# Minibinder replacements against a GNAT family N-acetyltransferase

The target is a GNAT family N-acetyltransferase from Pseudomonadaceae.

Target sequence: MKARDAHQVWAVGAPDIQACACIQPLTDGNGHWLTSLFVDPTVRNQGLAGRLLSQMRLAVSGSIWLFCRPELADLYHHHGYQITGNLPESLASKLQRYRREKDLIALVNLG

Starting binder sequence: MKKVKIRLEKDMSEREKRSLAKLMAMGIFEDGENEVEIIMELDENSEERYYVYKDGDEVIVEKL

Predicted structure:
Amino acid sequence: MKARDAHQVWAVGAPDIQACACIQPLTDGNGHWLTSLFVDPTVRNQGLAGRLLSQMRLAVSGSIWLFCRPELADLYHHHGYQITGNLPESLASKLQRYRREKDLIALVNLG
Amino acid sequence: MKKVKIRLEKDMSEREKRSLAKLMAMGIFEDGENEVEIIMELDENSEERYYVYKDGDEVIVEKL
Repeated sequence: MKARDAHQVWAVGAPDIQACACIQPLTDGNGHWLTSLFVDPTVRNQGLAGRLLSQMRLAVSGSIWLFCRPELADLYHHHGYQITGNLPESLASKLQRYRREKDLIALVNLG
Repeated sequence: MKKVKIRLEKDMSEREKRSLAKLMAMGIFEDGENEVEIIMELDENSEERYYVYKDGDEVIVEKL
């Protein structure tokens, strides 16, 4: 089962990839979970994260959920994400586990 | 060792796949890992695997 649940990847840049992120559908609700957003440090602040977020928003329907450090909330808010305390149970469980080691909040883009 | 499986949306050259594996690994390394296997599904019956690790200040990509 796990080998069939590959994350769908988006990437920007060629032939040297400059930014990437992953998305996968949730099984316990209508929505998707966005993870692994990363921009090459040498090309940060050029709007690449925003391009990825826009591409993924357009590619899937329904809510997109993500976790981030609190200081990044304004970045995601600019792209239509808002802080939420109301999560699908599978994501709430993951967030609880991650918070043992990291200061994370959950955001959602309702679409 | 952490393993991340991804499905590629489009055809990518070997150079692009290595670059993607490296970039994904760099993000994972910021979470405290020092090695990762990136498994890229090309279609339902084929995959390519990239082992990525830190060697000093360098990030090394090896196709398995």

All structures and binding effects described here are computed, not measured.

## Leucine in place of Met12, histidine in place of Glu30

Binder Met12 touches target Ile17, while binder Glu30 lies against target Phe38 and forms a salt bridge with target Arg44. How does this mutant compare with its parent, the starting design?

Result: It is a poorer predicted binder. Leu12 makes no lasting contact and His30 only grazes target Arg69, so either loss could be responsible.

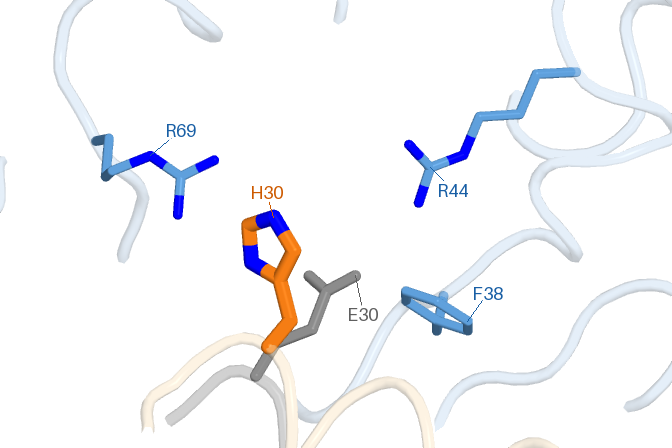
Histidine in place of Glu30, with target Phe38, Arg44 and Arg69; close-ups show old side chains gray, new ones orange and target residues blue. In every panel, a dashed line is a polar contact in that particular model; some don't hold up in repeat predictions, and the text doesn't count them.

## Methionine in place of Ser19, glutamine in place of Glu30

Binder Ser19 touches target Asp16 and hydrogen-bonds to the target's Ile17 backbone. What follows when it changes along with Glu30?

Result: The mutant is a far poorer predicted binder, with no reliable placement. Methionine lacks serine's hydroxyl and glutamine lacks glutamate's charge, which may remove two anchors.

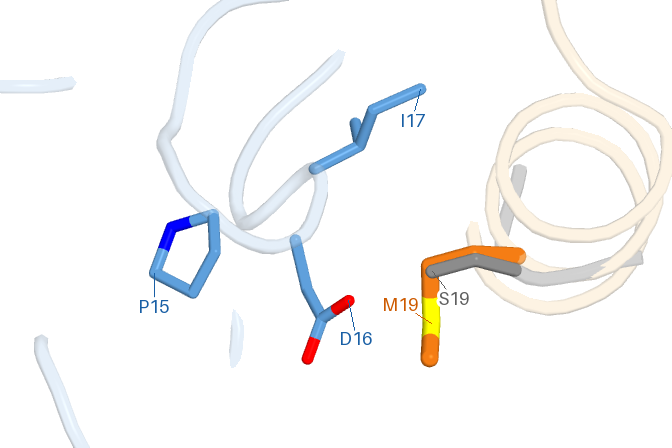
Methionine in place of Ser19, with target Pro15, Asp16 and Ile17.

## Proline in place of Leu8, histidine in place of Glu9

Ending the binder's first strand, Leu8 grazes target Val9, and the adjacent Glu9 touches target Trp10. What do these replacements do?

Result: They give a better predicted binder, which becomes the parent. His9 keeps the Trp10 contact and adds backbone hydrogen bonding with target Val9, which binder Met24 now touches too. Rigid proline may favor this strand pairing, though neither replacement is tested alone.

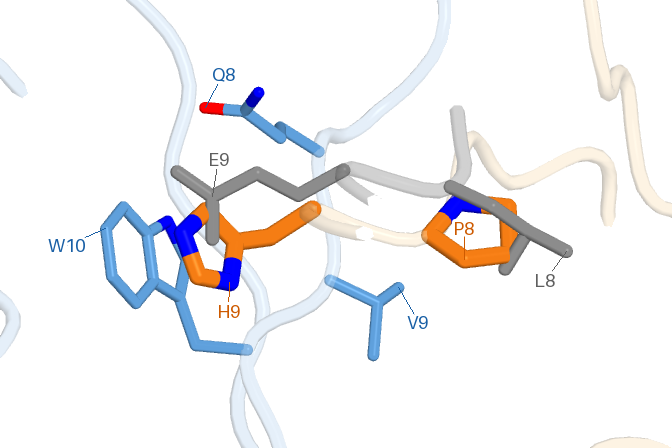
Proline and histidine in place of Leu8 and Glu9, with target Gln8, Val9 and Trp10.

## Glutamine in place of Leu23, methionine in place of Glu30

From the binder's helix, Leu23 reaches target Ile17, Gln18, Ala19, Cys20, Phe38 and Asp40. How does replacing it and the Arg44 partner Glu30 turn out?

Result: A far poorer predicted binder emerges. Gln23 hydrogen-bonds to target Ile17 and Asp40 but leaves Gln18, Ala19 and Cys20, while Met30 retains only Phe38. The new bonds apparently cannot repay the lost packing and salt bridge.

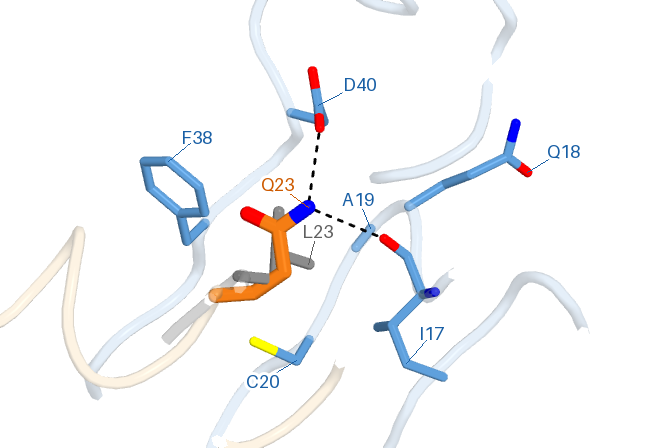
Glutamine in place of Leu23, with target Ile17 through Cys20, Phe38 and Asp40.

## Isoleucine in place of Met24, aspartate in place of Glu30

Binder Met24 rests on target Val9, and Glu30 on target Phe38 and Arg44. What is the effect of similar but shorter side chains?

Result: This mutant is a much poorer predicted binder. Ile24 only brushes target Cys20 and Cys22, and Asp30 scarcely reaches Phe38 and Arg44, suggesting that length matters.

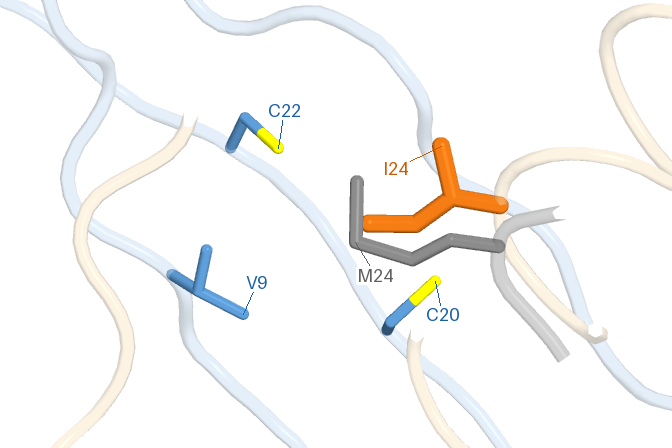
Isoleucine in place of Met24, with target Val9, Cys20 and Cys22.

## Asparagine in place of Ser19, tyrosine in place of Leu20

Binder Ser19 bonds to the target's Ile17 backbone, and Leu20 nestles among target Val9, Ile17 and Cys20. How do larger residues fare?

Result: They make a far poorer predicted binder. Asn19 keeps the bond and Tyr20 touches target Ala11 and Ile17, but the binder shifts, and its Arg7 and His9 lose their backbone pairing. The ring may be too bulky.

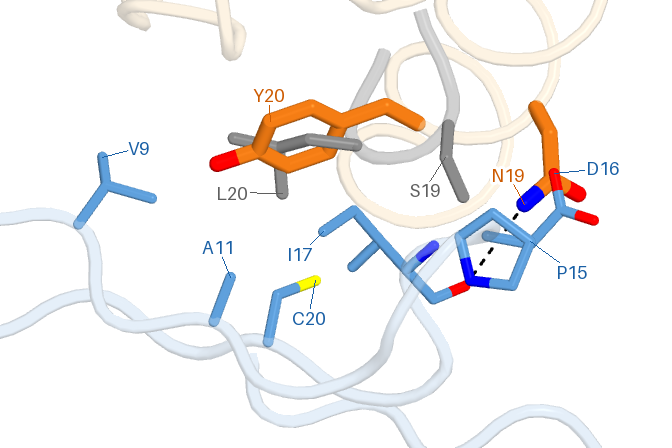
Asparagine and tyrosine in place of Ser19 and Leu20, with target Val9, Ala11, Pro15, Asp16, Ile17 and Cys20.

## Histidine in place of Arg15, lysine in place of Leu20

Binder Arg15 touches target Pro15 and forms a salt bridge with target Asp16, while Leu20 occupies a nonpolar patch. What happens when both change?

Result: The outcome is a far poorer predicted binder that cannot be placed confidently. Histidine probably forfeits the salt bridge, and lysine would bring charge into that patch.

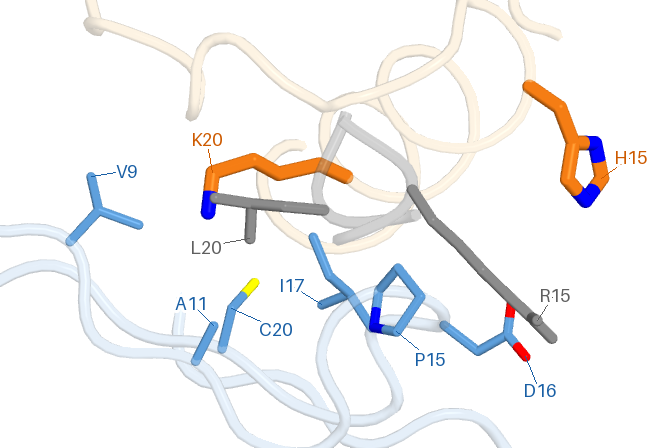
Histidine and lysine in place of Arg15 and Leu20, with target Val9, Ala11, Pro15, Asp16, Ile17 and Cys20.

## Lysine in place of Glu16

Binder Glu16 leans against target Pro15. What does reversing its charge do?

Result: It yields a poorer predicted binder. Lys16 touches target Ile17 instead, while binder His9 and Met24 lose their hold on target Val9. The contacts do not explain these distant losses.

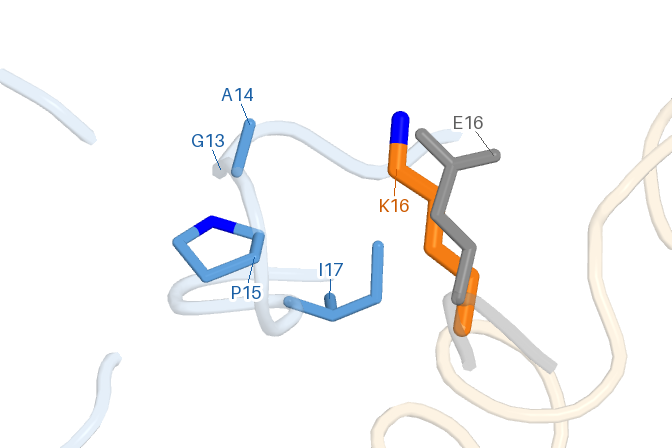
Lysine in place of Glu16, with target Gly13, Ala14, Pro15 and Ile17.

## Glutamate in place of Met26, tyrosine in place of Glu30

Binder Met26 and Glu30 both touch target Phe38, and Glu30 also pairs with Arg44. How does moving the acid along the helix work out?

Result: The mutant is a poorer predicted binder. Glu26 touches Phe38 without taking over the salt bridge, and Tyr30 finds no stable partner. Binder His9 and Met24 also disengage, possibly adding to the cost.

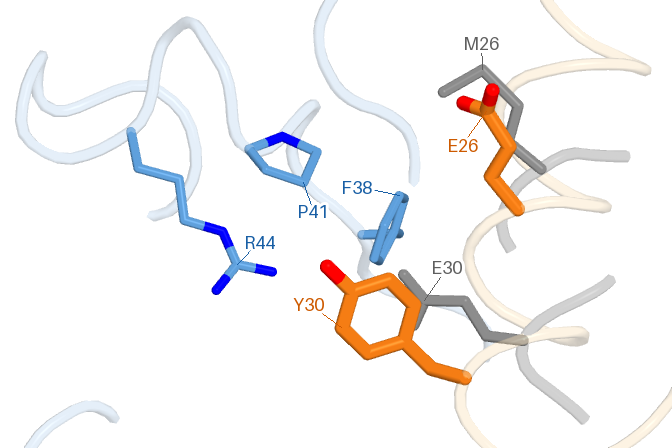
Glutamate and tyrosine in place of Met26 and Glu30, with target Phe38, Pro41 and Arg44.

## Arginine in place of Lys10 and of Lys22

Neither binder Lys10, in a loop, nor Lys22, in the helix, consistently touches the target. What does arginine change?

Result: This better predicted binder becomes the parent. Arg10 hydrogen-bonds to the target's Gly13 backbone, and binder Glu16 gains contact with target Ile17. Arg22 stays free, making Arg10 the likelier contributor, though it is not tested alone.

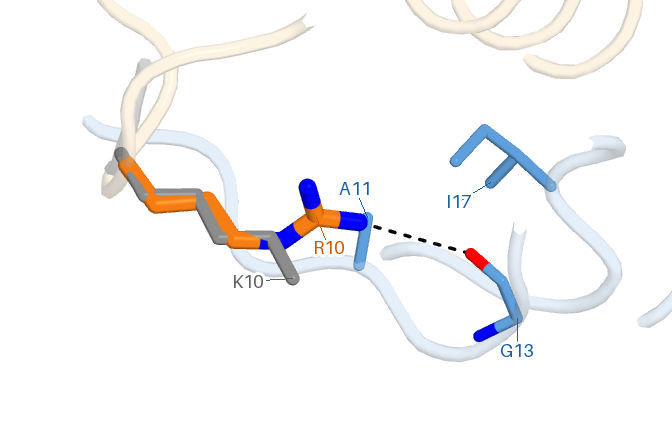
Arginine in place of Lys10, with target Ala11, Gly13 and Ile17.

## Leucine in place of Met24, arginine in place of Glu41

Binder Met24 touches target Val9, while Glu41, on the binder's second strand, grazes target Ala6. How does this mutant rank?

Result: It is a far poorer predicted binder and docks differently. Leu24 has no regular contact, while Arg41 pairs by its backbone with target Ala11 and Gly13 and touches Val12 and Gln55. This arrangement seems a weak substitute for the original.

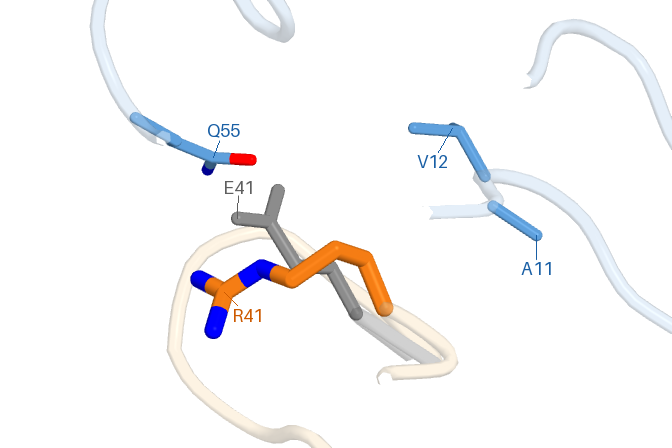
Arginine in place of Glu41, with target Ala11, Val12 and Gln55, and the old binder overlaid on the new pose.

## Threonine in place of Ser13

Binder Ser13 sits in a loop without lasting target contact. What does an extra methyl group do?

Result: The mutant is a comparable predicted binder, and the parent stays. Thr13 is also unengaged, which probably explains the tolerance. Binder Met26 gains target Pro41, while Arg10 loses target Gly13.

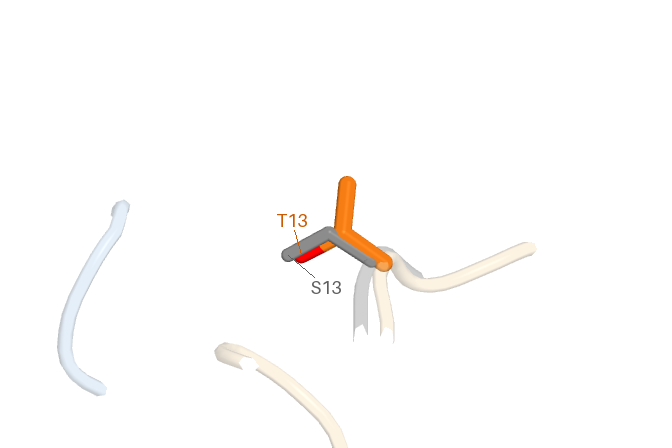
Threonine in place of Ser13, with no target residue near enough to draw.

## Isoleucine in place of Pro8, leucine in place of Gly27

Binder Pro8 skims target Val9, and Gly27 skims target Phe38. What comes of more hydrophobic bulk?

Result: A much poorer predicted binder results. Leu27 reaches target Ser36 and Phe38, but Ile8 makes no lasting contact, and binder His9 and Arg10 lose their hydrogen bonds. Losing proline may loosen that segment, or leucine may crowd the helix.

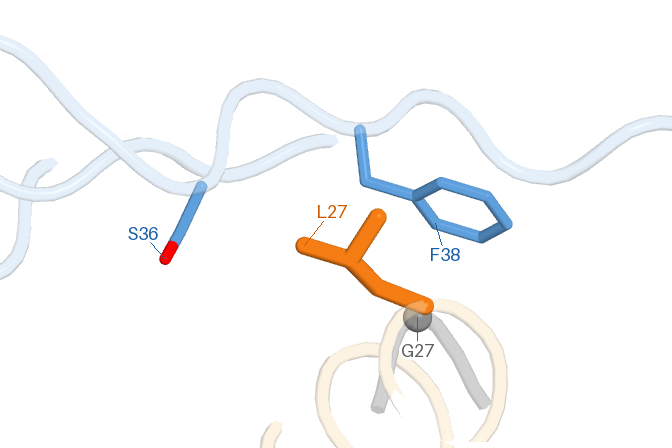
Leucine in place of Gly27, with target Ser36 and Phe38.

## Valine in place of Pro8, tryptophan in place of Glu30

In this parent, binder Pro8 skims target Val9 and Glu30 rests against target Phe38. How do these replacements perform?

Result: Together they make a far poorer predicted binder. Trp30 touches target Phe38 and Pro41, but Val8 is unengaged, and binder Arg7 and His9 lose backbone bonds to target Val9. Again, proline may be supporting the pairing.

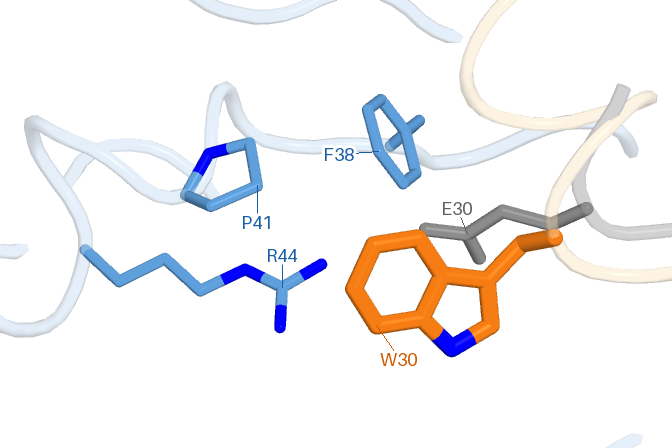
Tryptophan in place of Glu30, with target Phe38, Pro41 and Arg44.

## Valine in place of Ile6

Ile6, on the binder's first strand, touches target Val9. What is the effect of trimming one carbon?

Result: The mutant is a better predicted binder and takes over as parent. Val6 touches target His7 as well as Val9, binder Pro8 settles onto Val9, and Met26 reaches target Pro41. The smaller side chain may permit a closer fit.

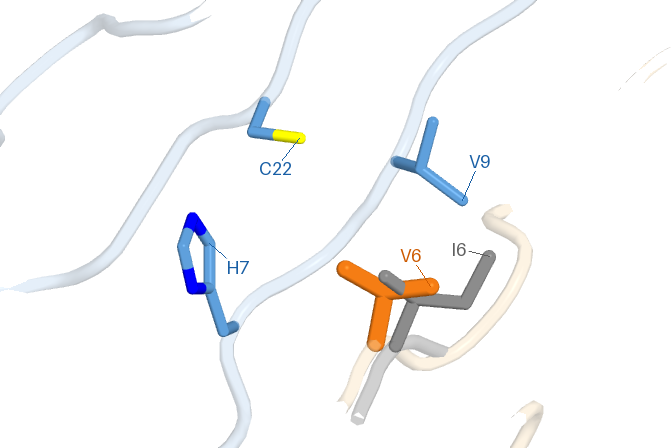
Valine in place of Ile6, with target His7, Val9 and Cys22.

## Phenylalanine in place of Glu16 and of Leu23

Binder Glu16 touches target Pro15, and Leu23 spans target Ile17 through Cys20, Phe38 and Asp40. What do aromatic rings do here?

Result: They produce a far poorer predicted binder with no dependable docking position. Phe23 may overfill its site, though Phe16 could share the blame.

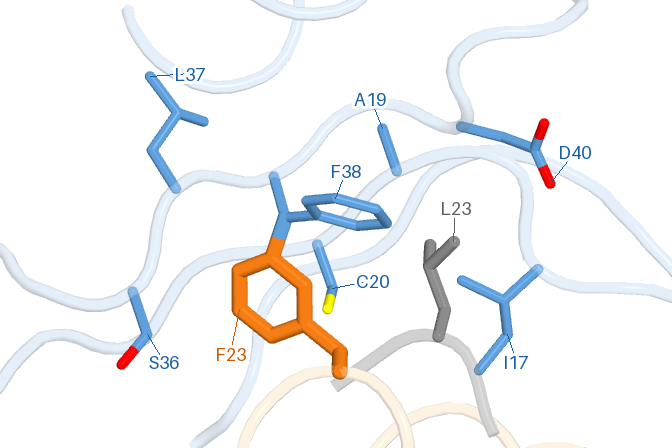
Phenylalanine in place of Leu23, with target Ile17, Ala19, Cys20, Ser36, Leu37, Phe38 and Asp40.

## Threonine in place of Val6, aspartate in place of Glu30

Binder Val6 touches target His7 and Val9, and Glu30 engages target Phe38 and Arg44. How does this pair fare?

Result: This is a far poorer predicted binder, bound in another pose where neither new residue holds the target. Threonine's polarity and aspartate's short reach are both plausible causes.

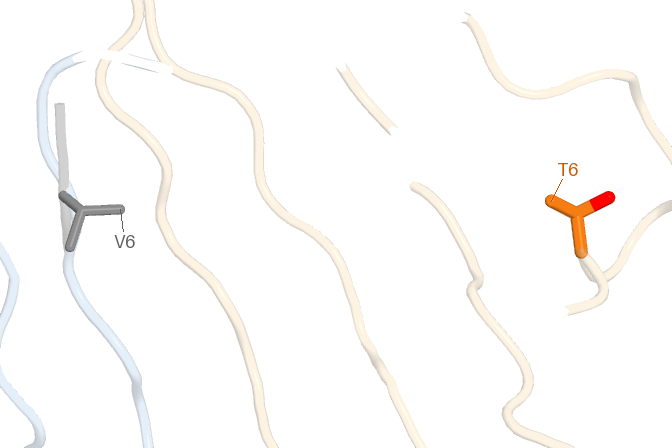
Threonine in place of Val6, with the old binder overlaid on the new pose and no target residue near enough to draw.

## The final design and the target's preferences

The best design carries Val6, Pro8, His9, Arg10 and Arg22. It is a far better predicted binder than the start, with a confidently modelled interface.

Final binder sequence: MKKVKVRPHRDMSEREKRSLARLMAMGIFEDGENEVEIIMELDENSEERYYVYKDGDEVIVEKL

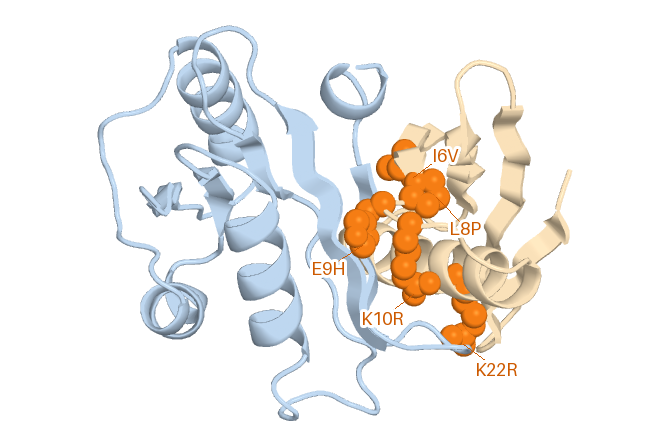
The final complex, with the target pale blue, the binder pale orange and side chains differing from the start as orange spheres.

The predictions favor a binder strand whose Arg7 and His9 pair by their backbones with target His7 and Val9. Small, nonpolar valine suits binder position 6, proline appears to suit 8, and arginine at 10 can reach target Gly13.

On the binder's helix, they favor leucines at 20 and 23 against target Ile17 and Cys20, methionines at 24 and 26 against target Val9 and Phe38, and a small hydrogen-bonding serine at 19. Binder Arg15, Glu30, Asp31 and Glu44 complement the charges of target Asp16, Arg44, Lys102 and Lys2, respectively.

They disfavor lysine at binder position 16. Judging from paired replacements, which leave individual effects uncertain, they also disfavor aromatic or polar substitutes for the two leucines, branched residues at 24, and giving up Pro8 or Glu30.